# Shaping a nanobody against a Streptomyces ABM domain

A methionine sits in a loop of this ABM domain-containing protein from Streptomyces, part of a site where helices, strands and loops come together. The binder facing it is a nanobody, which we follow from mutant to mutant. Structures and outcomes alike are computed: each effect on binding reflects how a predicted interface was rated, and nothing is measured.

The target: MPFTEVVTFRLREGVRTEDFLAAAFRMDREFQPTQPGYLPGSRRTLRSPDGTWMISVDWETVQDSENSQAAFADAGEITEAYLGAMDPDSARIETWELFIPPAQ

The starting nanobody: QVQLVESGGGLVQPGRSLRLSCAASGYTGSPFLMAWYRQAPGKQRELVASIRVSGGTEYADSVKGRFTISRDNGKNTVYLQMNSLKPEDTAVYYCNVFLQNYWGQGTQVTVSS

Numbering runs sequentially along each chain, with no antibody scheme. Mutations always belong to the nanobody, and each mutant is built on and compared with the best design so far.

## CDR3 and the target's Q69

Does the L99F, N101Y mutant bind less well than the starting design? Yes, it is predicted to. L99 lies against the target's V7, L83 and M86, while N101 only grazes Q69 and I93. With two aromatic rings in their place, the mutant cannot be positioned reliably. Crowding is plausible, but either ring could be responsible.

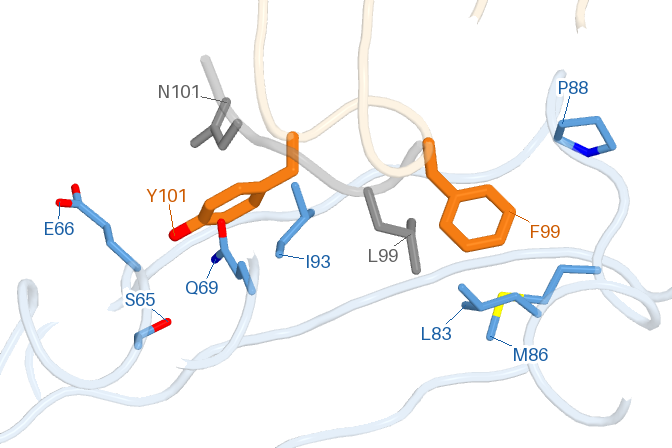
L99F and N101Y, laid onto the earlier pose near the target's Q69, L83, M86 and I93, with old side chains gray, new ones orange and target residues blue. Here and below, any dashes link polar atoms that lie close in one sampled model; the discussion ignores those that don't recur across predictions.

Do Q100T and N101Q do anything to binding at all? Yes, they strengthen predicted binding, and both are kept. T100 still rests on the target's Q69 but gives up the hydrogen bond Q100 made to its backbone. Q101, a carbon longer than asparagine, hydrogen-bonds to Q69 and T95 and lies against I93 and E94. That reach may outweigh the lost bond.

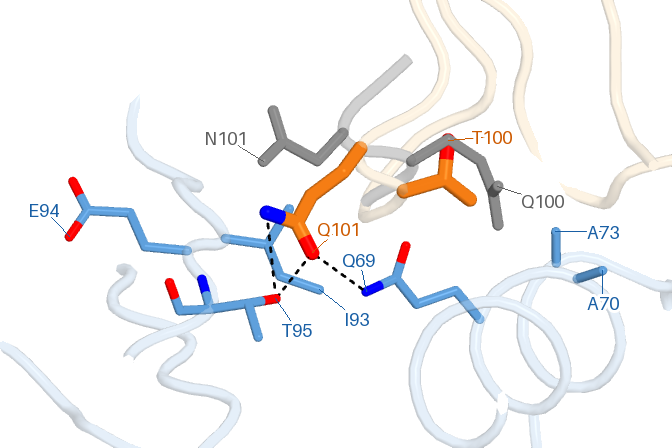
Q100T and N101Q with the target's Q69, I93, E94 and T95.

## Across the three loops

Is binding preserved with T28K and T57A? It is preserved and improved in the model, so both carry forward. K28 only brushes the target's D74, as threonine did, and position 57 has no steady partner before or after. L99 even loses touch with the target's L83. The contacts don't explain this gain.

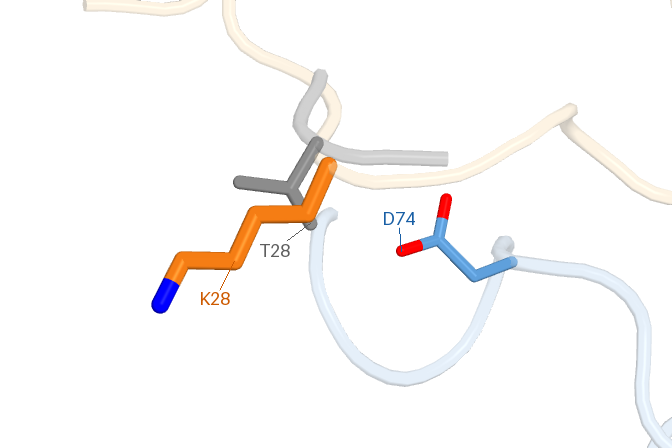
T28K beside the target's D74.

Does the S30W, L99I mutant bind less well than the best design so far? Yes, far less well by prediction, with no trustworthy pose. S30 had a backbone hydrogen bond to the target's A75, and L99 touched V7 and M86. Tryptophan's bulk or isoleucine's branch near the backbone could each spoil the fit.

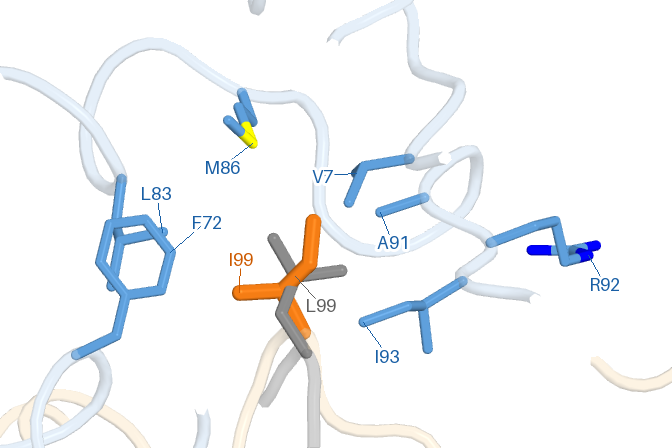
L99I among the target's V7, L83, M86 and I93.

Do P31H, F98L and Y102L make any difference? Yes, computed binding drops sharply and the pose becomes uncertain. P31 skimmed the target's A73 to A75, F98 covered L83, M86, P88 and A91, and Y102 hydrogen-bonded to the backbone of E66. A rigid proline and two aromatic rings go at once, so the cost cannot be divided up.

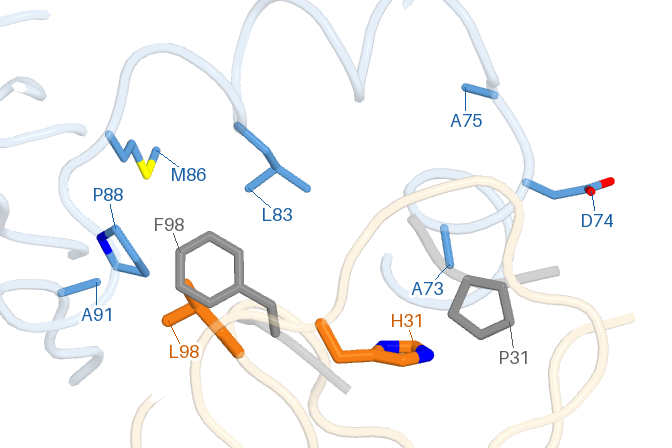
P31H and F98L with the target's A73 to A75, L83, M86, P88 and A91.

Does binding survive L99T and Y102W? It is greatly reduced in the prediction. Smaller and more polar, T99 only skims the hydrophobic surface where leucine met the target's V7 and M86. W102 spreads over E66, Q69 and A70 but loses tyrosine's hydrogen bond, and Q101 loses a bond to Q69. The wider ring apparently cannot make up for these losses.

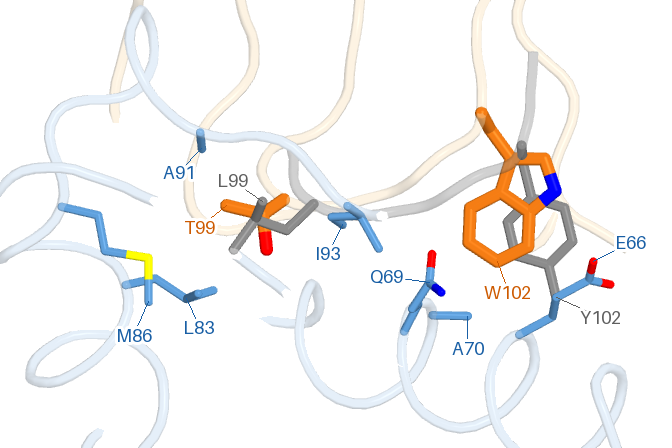
L99T and Y102W with the target's E66, Q69, A70, M86 and I93.

## CDR2 and the target's R12

Does the G29K, R52S, E58Y mutant bind less well? Yes, the model expects it to. K29 keeps glycine's backbone bond to the target's D74 and adds contact there, while S52 removes a positive charge near the target's R12. But Y58 trades glutamate's salt bridge with R12 for contact with D89, which looks like the costly part.

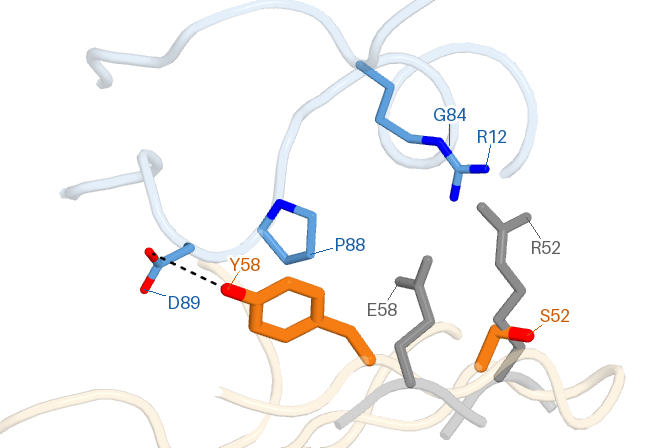
R52S and E58Y with the target's R12, P88 and D89.

Do G29N, R52D and G56S change binding at all? Yes, they strengthen it in the model, and all three stay. N29 leans on the target's D74 in place of a backbone hydrogen bond, and neither D52 nor S56 has a steady partner. Removing R52 may relieve repulsion from the target's R12, this time with the E58 salt bridge intact.

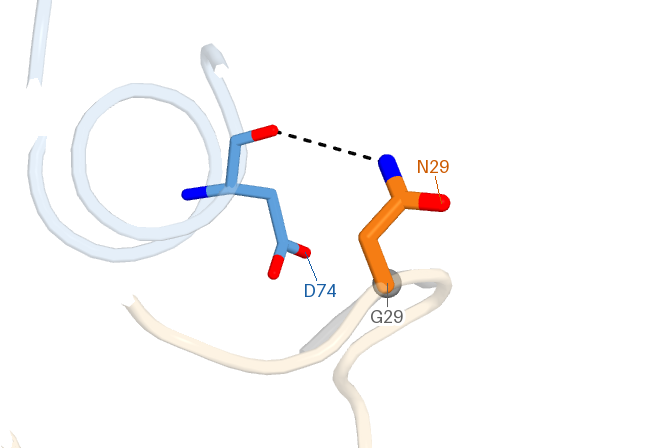
G29N next to the target's D74.

## The target's surface from E66 to A75

Is binding preserved with S30N and Q101N? Yes, predicted binding is essentially unchanged, and the best design so far stands. Where serine grazed the target's D74, N30 makes a backbone hydrogen bond with A75. The shorter N101 keeps its backbone bond to Q69 and touches E66, but lets go of T95 and I93. Gain and loss may cancel.

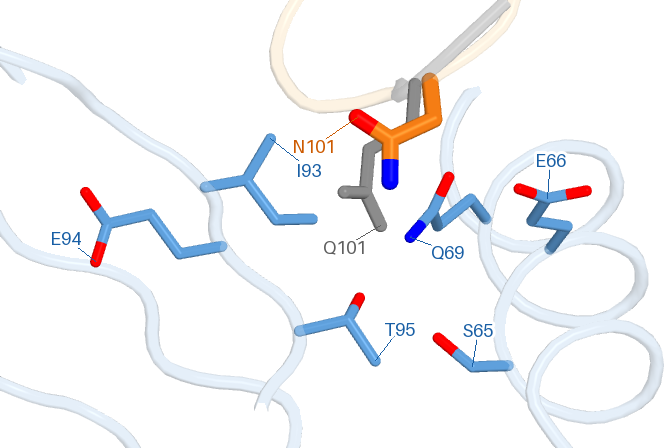
Q101N with the target's E66, Q69, I93 and T95.

Does the Y27P, P31S, L99N mutant bind less well? Yes, computed binding is much weaker, and no dependable pose emerges. Y27 lay on the target's A70 and D74, P31 brushed A73 and D74, and L99 met V7, M86 and I93. An amide suits that greasy patch poorly, though moving a proline within CDR1 could also disturb the loop.

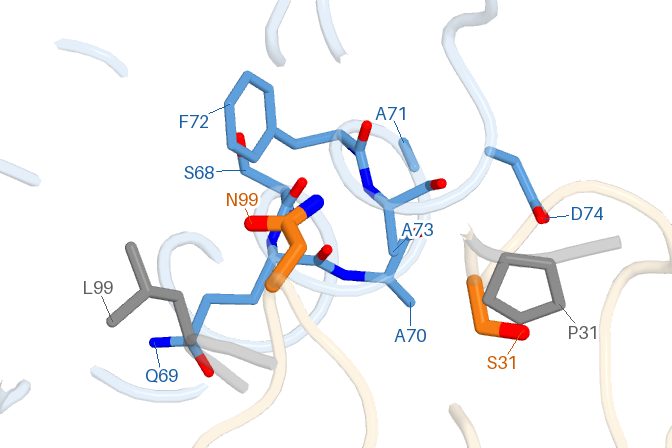
L99N and P31S, laid onto the earlier pose, with the target's S68 to D74.

Do Y27M and T100Y have any effect? Yes, they weaken modelled binding. M27 touches the target's A73 and D74 but leaves A70. Y100 keeps threonine's contact with Q69 and adds a hydrogen bond to E66, yet Y102 loses its own bond there and Q101 lies less closely on Q69. The new ring may be displacing its neighbours.

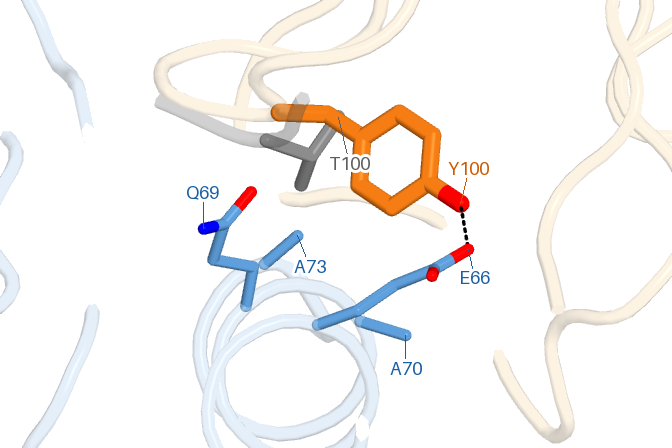
T100Y with the target's E66, Q69, A70 and A73.

Does binding hold up under Y27N and Q101S? No, it is predicted to fall. N27 scarcely reaches the target's D74 and misses A70, both of which tyrosine covered. S101 still hydrogen-bonds to Q69 but no longer reaches T95 or I93. Shortening both side chains probably leaves too little contact.

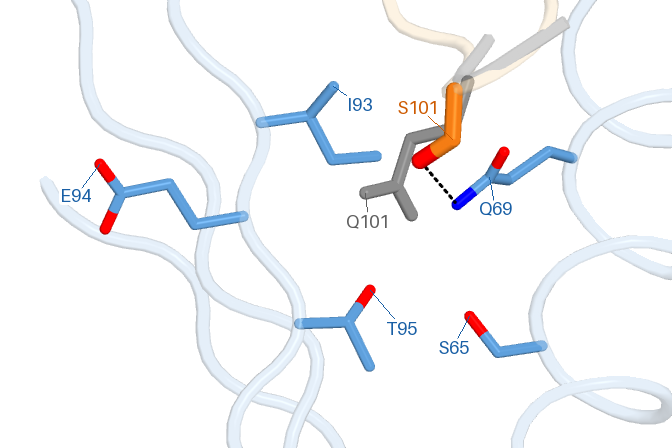
Q101S with the target's Q69, I93 and T95.

## Around the target's L83 and P88

Does the N29D, F98I mutant bind less well? No, it is predicted to bind better, and becomes the best design so far. D29 regains the backbone hydrogen bond to the target's D74, despite their matching charges. I98 only grazes L83, P88 and A91, where phenylalanine sat firmly, but L99 gains A91 and R92. A smaller neighbour may let the leucine settle in, though neither mutation is tested alone.

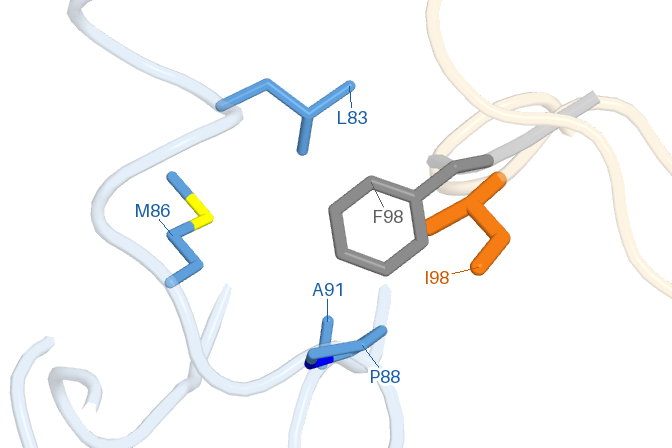
F98I with the target's L83, M86, P88 and A91.

Do P31A, F32Y and S50T do anything to binding? Yes, they weaken it in the prediction. A31 is as peripheral as proline was, and T50 rests more firmly than serine on the target's P88. Y32 keeps the backbone bond with A73 and contact with E80 and L83, but loses T79 and G84. Its hydroxyl may be unwelcome against this helix.

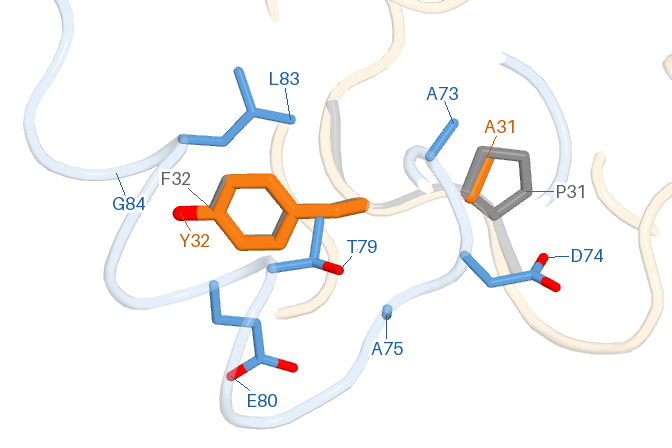
P31A and F32Y with the target's A73, T79, E80, L83 and G84.

Is binding preserved with F32K and Y102H? No, the computed loss is large. K32 holds the backbone bond with the target's A73 and touches G76 and E80, but abandons T79, L83 and G84. A charged chain is a poor substitute for a flat hydrophobic ring. H102 also loses tyrosine's hydrogen bond to the target's E66, so both may contribute.

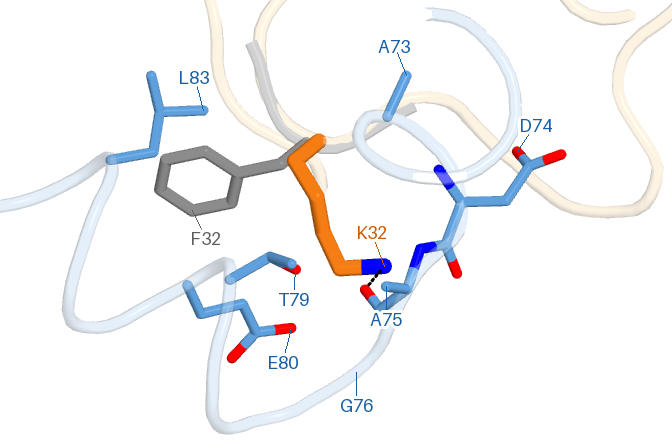
F32K with the target's A73, G76, T79, E80 and L83.

Does the F32Y, S50K mutant bind less well? Yes, far less well in the model. Y32 again loses the target's T79 and G84. K50 goes from serine's light touch on P88 to firm contact and a salt bridge with D89, but L47 loses P88, and L99 loses R92 and I93. The new charge pair seems unable to repay the lost packing.

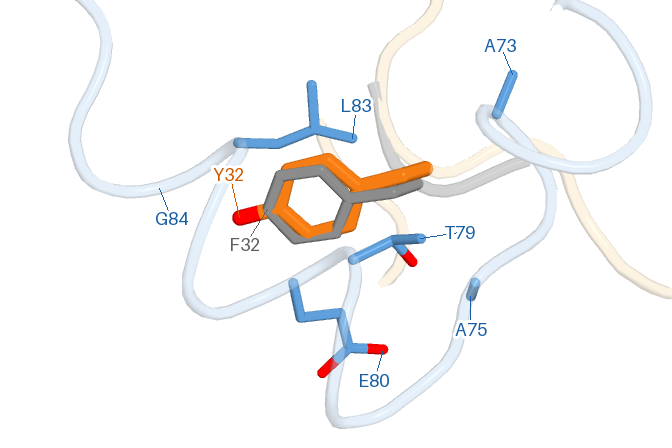
F32Y with the target's A73, T79, E80, L83 and G84.

## CDR2 and its partner loops

Do E58Y and L99K affect binding? Yes, predicted binding falls steeply, and the mutant finds no convincing placement. Tyrosine cannot replace E58's salt bridge with the target's R12. Lysine brings a charge to the spot where L99 nestled among V7, L83, M86, A91, R92 and I93. Either could be damaging.

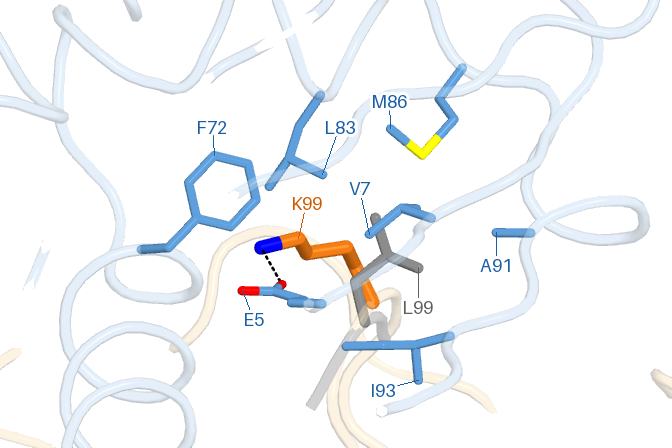
L99K among the target's V7, L83, M86, A91 and I93.

Does binding survive S50N, E58D and L99F? It is expected to be much weaker. N50 gains firmer contact with the target's P88, and D58 keeps the salt bridge with R12. F99 retains V7, L83, M86 and A91 but loses R92 and I93, while D29 loses its bond to D74. With the salt bridge intact, the ring's fit is a reasonable suspect.

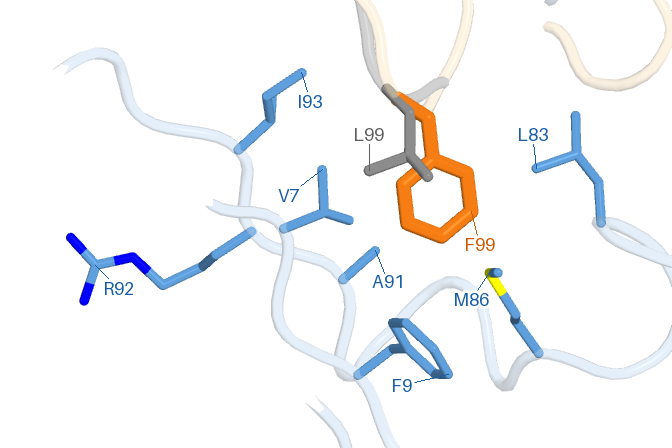
L99F among the target's V7, L83, M86, A91, R92 and I93.

Does the S30H, E58S mutant bind less well? Yes, according to the prediction. H30 brushes the target's A73 and D74 just as serine did. S58 gives up the salt bridge with R12 and only grazes P88. Losing that bridge is the likelier cause, even though glutamate also sat near the target's negative D87.

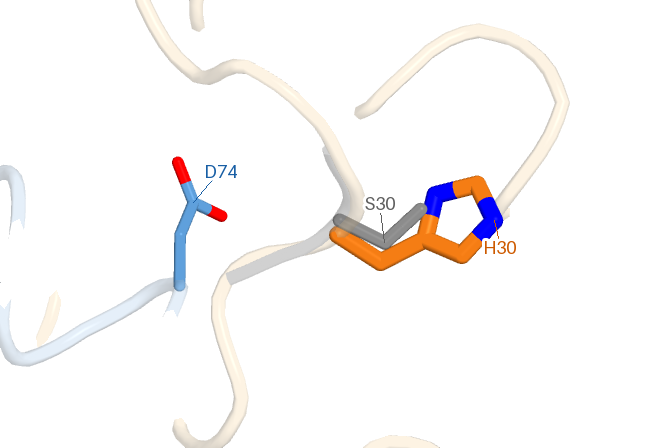
S30H beside the target's D74.

## What this target wants

The best design overall is the N29D, F98I mutant. Relative to the start it carries T28K, G29D, R52D, G56S, T57A, F98I, Q100T and N101Q, and it is predicted to bind far better, with a confidently modelled interface.

Its sequence: QVQLVESGGGLVQPGRSLRLSCAASGYKDSPFLMAWYRQAPGKQRELVASIDVSGSAEYADSVKGRFTISRDNGKNTVYLQMNSLKPEDTAVYYCNVILTQYWGQGTQVTVSS

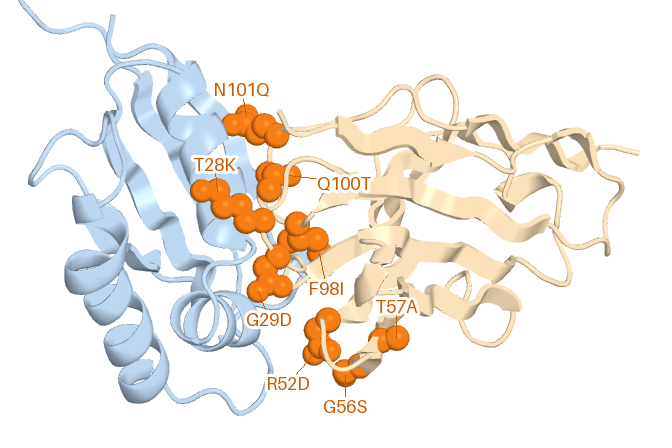
The final complex, with the target pale blue, the nanobody pale orange and side chains that differ from the start as orange spheres.

Every mutant combines mutations, so preferences at single positions are inferences. The predictions favor two hydrophobic anchors on the nanobody: leucine at 99 against the target's V7, L83, M86, A91 and I93, and phenylalanine at 32 against T79, E80, L83 and G84. Every mutant replacing either fares worse, even with isoleucine at 99 or tyrosine at 32. Position 98 can be isoleucine, and L33 and L47 cover the target's P88.

Around these anchors, the predictions favor tyrosine at 27 over the target's A70 and D74, backbone hydrogen bonds from CDR1 to A73 and D74, and a compact threonine at 100. They favor glutamine at 101 reaching the target's Q69 and T95, although asparagine is tolerated alongside S30N, and tyrosine at 102 bonding to the backbone of E66. Near the target's R12, they prefer glutamate at 58 and no positive charge at 52.

Avoid polar or charged side chains at the anchors, extra bulk at 99 and 100, and new contacts that come at the expense of the existing hydrophobic fit.